The target is a dirigent protein from Burkholderiaceae.

Target sequence: MNAALAAMIFGASLSPFSSVSWAQNNVMPQQGSATYVAYYLNHVLSTMDMGEKNSGAVIEGFGITRSDNGQKPFDKLSVHCLFFEGARGGQYSETGSCTETDTDGDMIYLTVATDTQTFTGGTGKYKGISGTGTFSGHPLRPPAPGTFAVEVEHKVNWKLK

Starting minibinder sequence: GQTINQLRMGSQYTEMAIDPAKRKLAAAPDSQGAERERLKKIIKRLKRELQELIDELEAKEAAAQ

A model of the two together, with the target as the first chain:
């Protein structure tokens, strides 16, 4: 009844349930399509006025992602981006690079070019990831001077190896 | 043409550029009349460019309905 019985009861009640829950939550498909939402807070590091309808800006962004119903791989990623935004003749474009890091510390790498993203690799669970996507932002009110906030819907296709 | 996302992004950046220009104007001494006039012209231009982006965005969103 004492320490020996408590250890036996304790071990039995934890093993089956924990193993099943862990396996279901960590199974990641080898390819797929997903829609996820990211919330970004971006810092404008520098801007350049270039006259009528021309401009440039250097931006560092930070974000988090959520997917529908917590679907992996694009739920609860921490996002860090560096990018350039600019206008030429009133036409806006961007180019940039981002990392997305999951709660285990495994990373996805991607590049950004106006409205599109490309997965370029990763670590751990994401080693060899490739794929592309599109995104569309909905501005939110900036929480501080020199920042802007945006809610971004991402639609992606990905493949591991 | 620009996509809806480009117009949203462009509107957001243009609006953000107005505040620093206003702060520079408020900080510029009265003795710097030429600099103050340059900043006033930039602010006026940015406000016009912002309104043009907003108008284009609204038209494109209406067409997508």

All structures and substitution effects here come from computational prediction, not from measurement.

Round 1 builds P20->V from the starting design, our first baseline, and the variant is the stronger predicted binder. P20, in the binder's first helix, has no steady target contact, while valine grazes target T47. Elsewhere, binder Y13 gains packing against target S55, and binder I42 against target D49. Proline disrupts helical hydrogen bonding, so a more regular helix may be the main benefit. V20 joins the baseline.

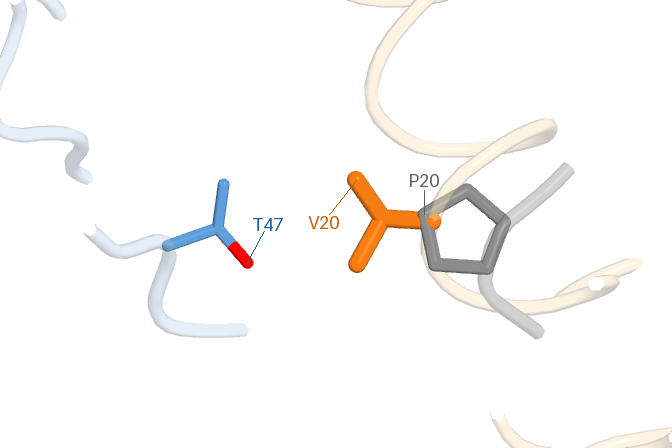
P20->V beside target T47, with the old side chain in gray, the new one in orange and the target in blue. Dashes in these pictures mark polar contacts in a single prediction; the discussion ignores those that don't recur across predictions.

In round 2, the predicted affinity class for I42->Q is essentially unaltered. Isoleucine and glutamine both rest against target D49 from the binder's second helix, which suggests that this contact does not need a hydrophobic side chain. The baseline keeps I42.

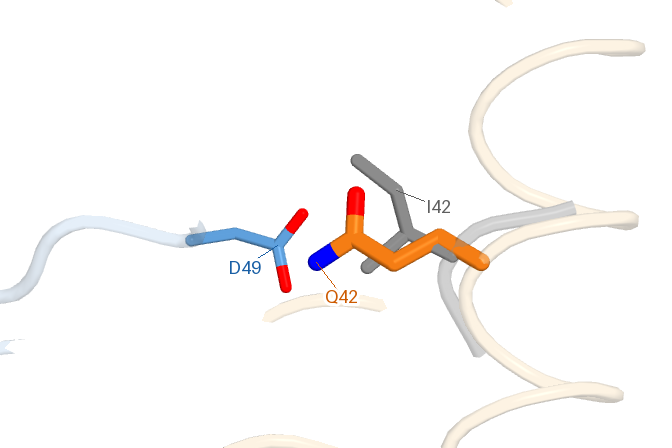
I42->Q beside target D49.

Think of R45->M, in round 3, as a large downgrade to predicted binding. From the second helix, arginine forms a salt bridge with target D49 and lies against target G51 and E52. Methionine is long and flexible too, but uncharged, and the variant cannot be placed reliably on the target. Losing a positive charge at this acidic patch is a likely cause.

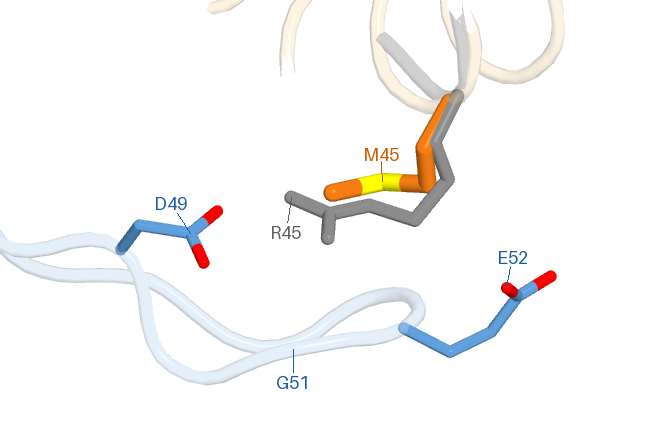
R45->M laid onto the baseline pose, with target D49, G51 and E52.

For round 4, the model suggests that L53->Y leaves affinity far lower than before. The second-helix leucine sits against target Y92. With tyrosine there is no trustworthy bound arrangement to inspect, but its larger, rigid ring may not fit the space that leucine occupies. L53 stays.

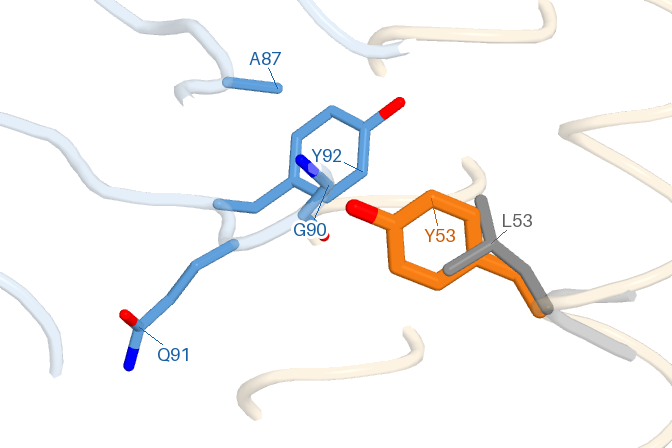
L53->Y superimposed on the baseline pose, with target A87, G90, Q91 and Y92.

Round 5 examines N5->D, and the result is a large loss in predicted binding. N5, early in the first helix, hydrogen-bonds to target D115 and the backbone of target G137, and packs against D115 and S136. The variant's placement is uncertain. Aspartate has nearly the same shape, but lacks the amide's hydrogen-bond donor and would bring negative charge up to D115; either could contribute.

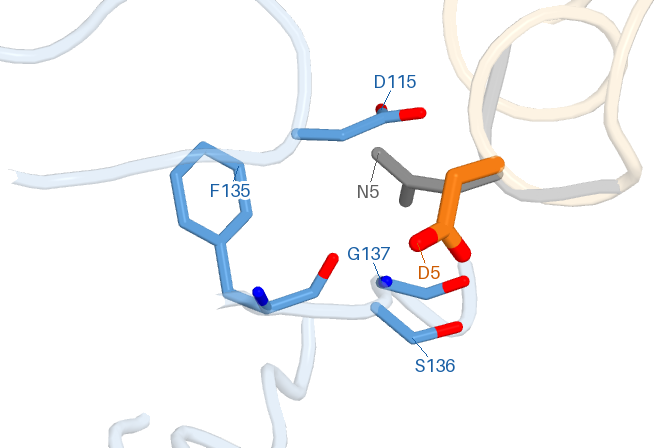
N5->D laid onto the baseline pose, with target D115, F135, S136 and G137.

Round 6 builds G10->D from the baseline, and it is predicted to be a much weaker binder. G10, in the first helix, only brushes target Y92, and the aspartate variant finds no convincing docking position. Glycine may matter here for the room it leaves, since even a faint contact can mark a close approach.

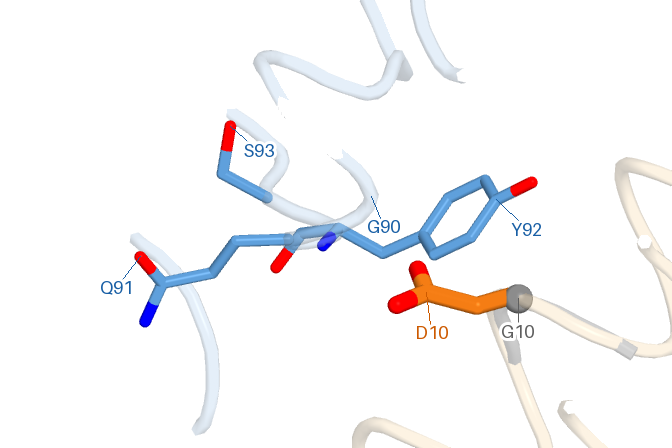
G10->D overlaid on the baseline pose, with target G90, Q91, Y92 and S93.

In round 7, V20->T leaves the computed affinity class about unaltered. Valine's light touch on target T47 gives way to no consistent contact with the similarly shaped threonine. This fits the idea that round 1 owes more to removing proline than to reaching T47. The baseline retains V20.

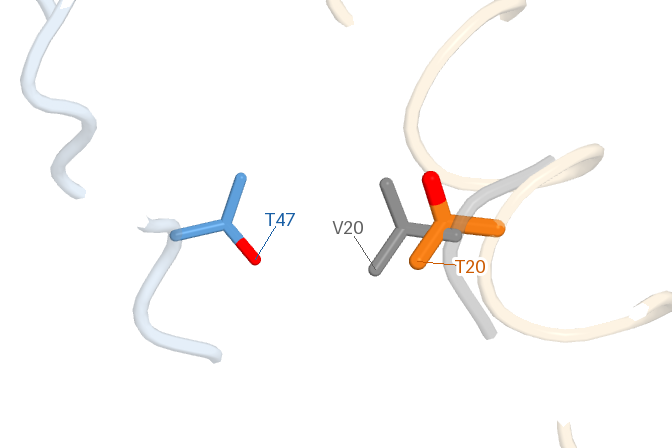
V20->T beside target T47.

Think of round 8's K24->Y as a steep downgrade to modelled binding. The first-helix lysine makes only glancing contact with target T47, yet with tyrosine the complex is no longer predicted with confidence. The substitution adds bulk and removes a charge, but the contacts do not explain so large an effect.

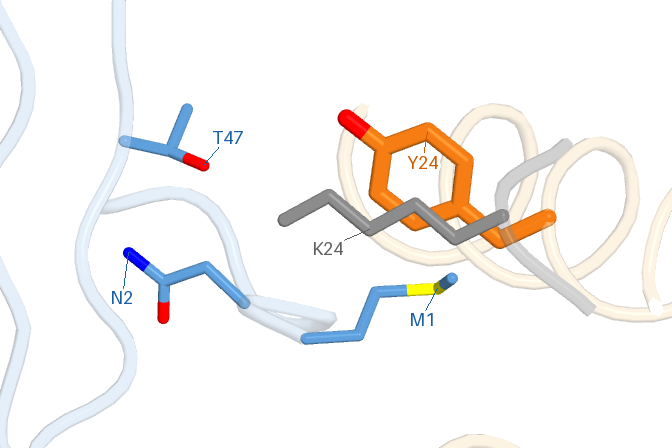
K24->Y with target M1, N2 and T47.

In round 9, the model suggests that Q2->F leaves affinity much lower than before. Q2, in the binder's opening loop, hydrogen-bonds to the target backbone at G90 and Y92 and leans on target Q91. The phenylalanine variant has no dependable placement. Its ring cannot make those hydrogen bonds, which probably help anchor this end of the binder.

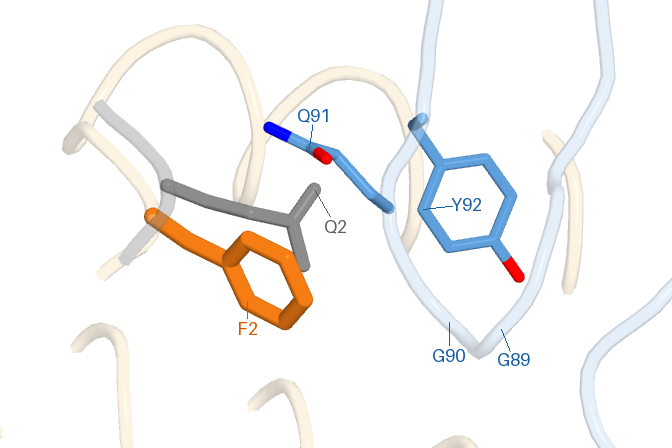
Q2->F laid onto the baseline pose, with target G89, G90, Q91 and Y92.

Round 10 examines N5->L, and predicted binding falls far below the baseline. Leucine is close to asparagine in size, but its side chain cannot hydrogen-bond to target D115 or the G137 backbone, and no reliable complex emerges. Read alongside round 5, this suggests that the position needs the amide's chemistry as well as its volume.

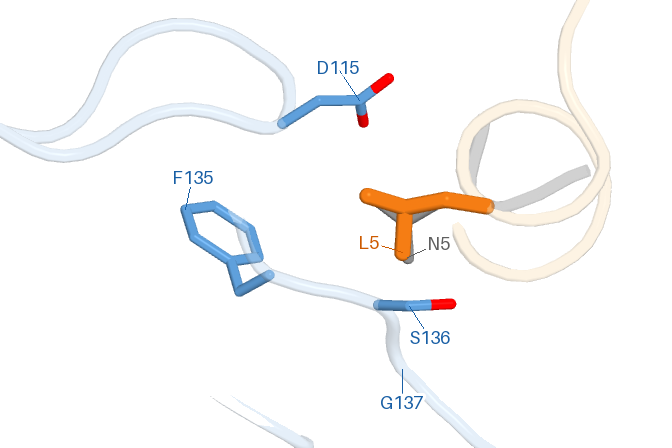
N5->L superimposed on the baseline pose, with target D115, F135, S136 and G137.

Round 11 builds Q12->I, which is predicted to be neither appreciably stronger nor weaker. Both first-helix side chains pack against target P139 and F148. Isoleucine gives up glutamine's hydrogen bond to the backbone of target A149, while binder T3 gains packing against target D115. That bond appears dispensable, or else its loss is offset. Q12 stays.

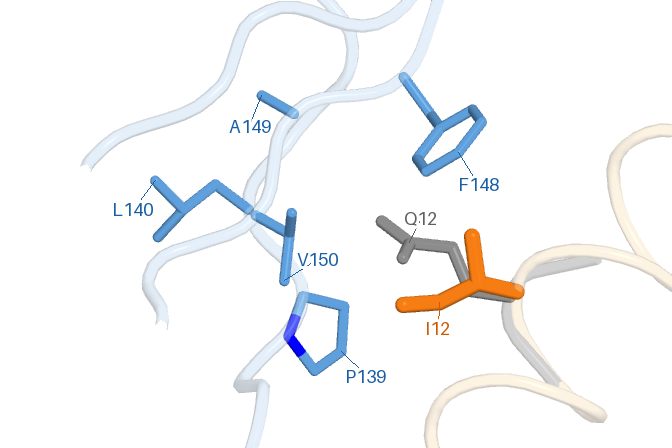
Q12->I with target P139, L140, F148, A149 and V150.

In round 12, the predicted affinity class for R23->E is greatly improved. Arginine, in the first helix, skims target P145 and G146, whereas glutamate holds no steady contact. Binder V20, however, now settles against target T47. Removing the arginine or reversing the charge may let the helix seat better, though the contacts hardly account for the size of the gain. E23 enters the baseline.

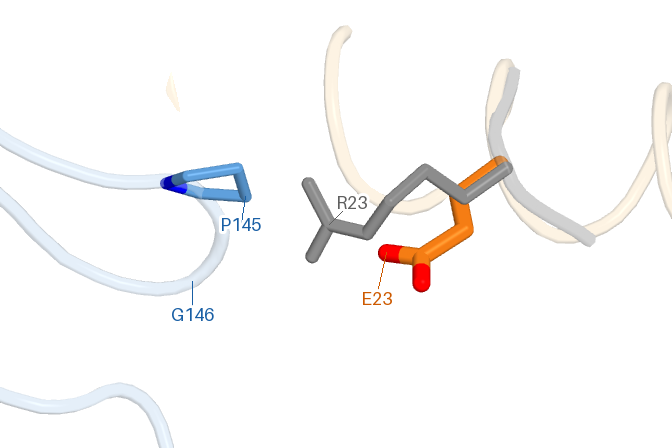
R23->E with target P145 and G146.

Think of G10->S, in round 13, as a major downgrade to expected binding. Serine presses against target Y92, which glycine only brushes. Binder Q6 loses its hydrogen bond to the Y92 backbone and bonds instead to target Q91 and D115, also packing against the latter. Binder Y13 loses its packing against target E85 and G86. Taken with round 6, this suggests that even a small side chain here displaces its neighbours, so G10 stays.

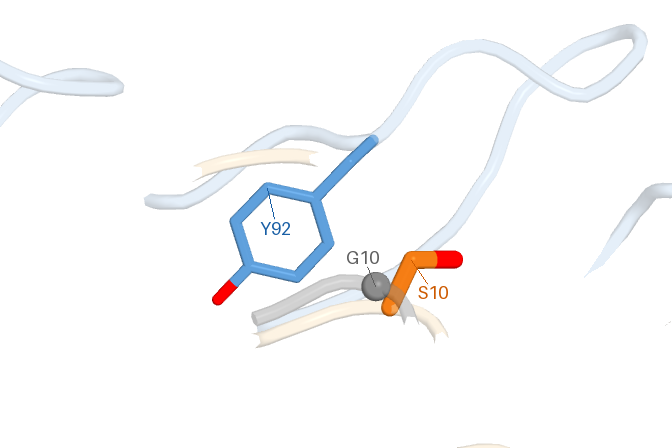
G10->S beside target Y92.

For round 14, the model suggests that A17->L leaves affinity higher than before. Alanine makes no consistent target contact from the first helix, but leucine reaches target T47. It lies about a helical turn from binder V20, and plausibly extends a nonpolar surface around that threonine's methyl group. L17 is carried forward.

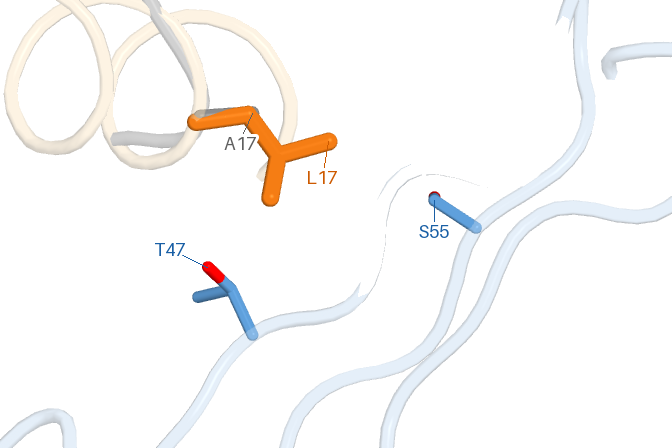
A17->L with target T47 and S55.

Round 15 examines R45->F, and the result is a large predicted loss relative to the baseline. Phenylalanine lies against target K53, giving up arginine's salt bridge to target D49 and its contacts with target G51 and E52. Packing is also lost between binder Y13 and target S55, and between binder M16 and target T47. Binder E49 no longer sits near the like-charged target E52, but any relief is apparently insufficient. As with methionine, a hydrophobic group seems unable to replace arginine's charge pairing.

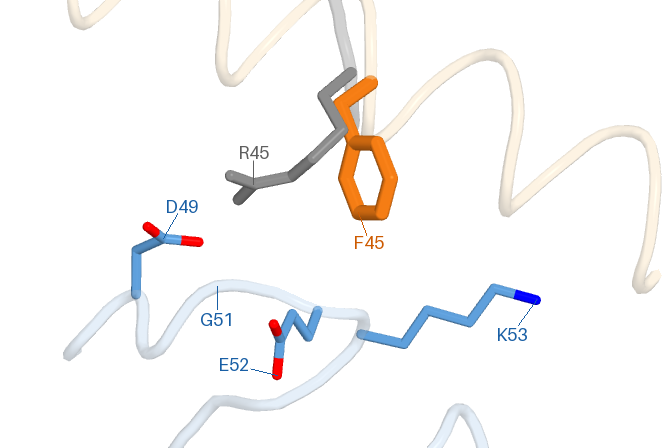
R45->F with target D49, G51, E52 and K53.

Round 16 builds Q6->M from the baseline, and its predicted binding is about the same. Glutamine, in the first helix, hydrogen-bonds to the backbone of target Y92 and rests against target T114. Methionine loses the bond, keeps the T114 contact and adds packing against target Q91, which may be an even trade. The baseline keeps Q6.

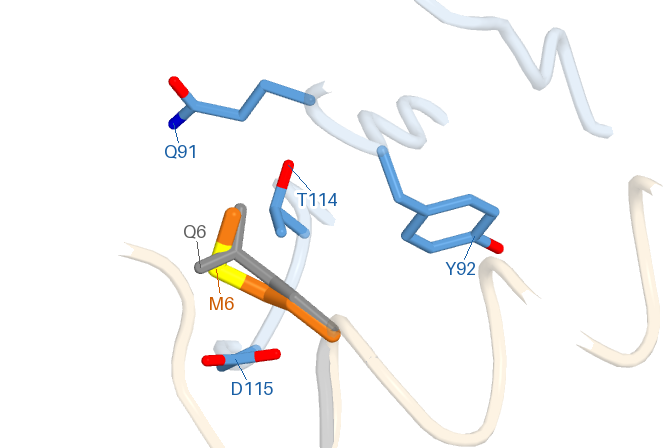
Q6->M with target Q91, Y92, T114 and D115.

The best design of the series carries A17->L, P20->V and R23->E. It is predicted to bind far better than the start, with a confidently modelled interface.

Final sequence: GQTINQLRMGSQYTEMLIDVAKEKLAAAPDSQGAERERLKKIIKRLKRELQELIDELEAKEAAAQ

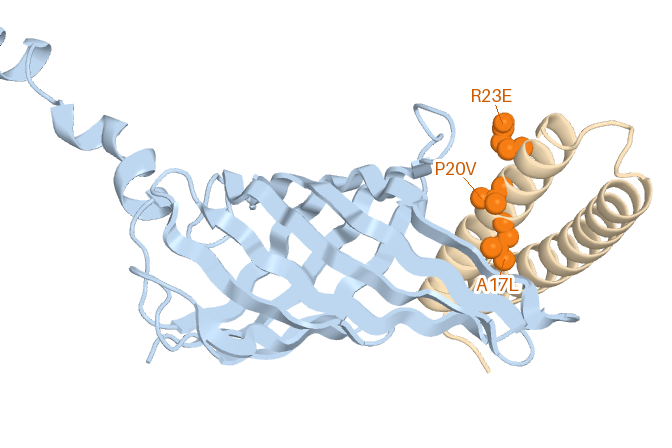
The whole final complex, with the target in pale blue, the binder in pale orange and the side chains that differ from the start as orange spheres.

Against this target, the predictions favor a binder with polar anchors near its N terminus: an amide at position 2 for the target backbone at G90 and Y92, and another at position 5 for target D115 and G137. Along the first helix, binder M9, Y13 and M16 pack against the target's strands, although no round varies them. The same helix does best with glycine at 10 beside target Y92, leucine at 17 against target T47, valine or threonine in place of proline at 20, and glutamate in place of arginine at 23.

On the second helix, the predictions favor arginine at 45 to pair with target D49, and leucine over tyrosine at 53; binder E52 adds an untested salt bridge to target K53. Binder positions 6, 12 and 42 each accept the polar and nonpolar residues tried, with their packing preserved. The changes to avoid, by these predictions, are replacing the amides at 2 and 5, adding a side chain at 10, trading the charge at 45 for a hydrophobic group, and putting tyrosine at 24 or 53.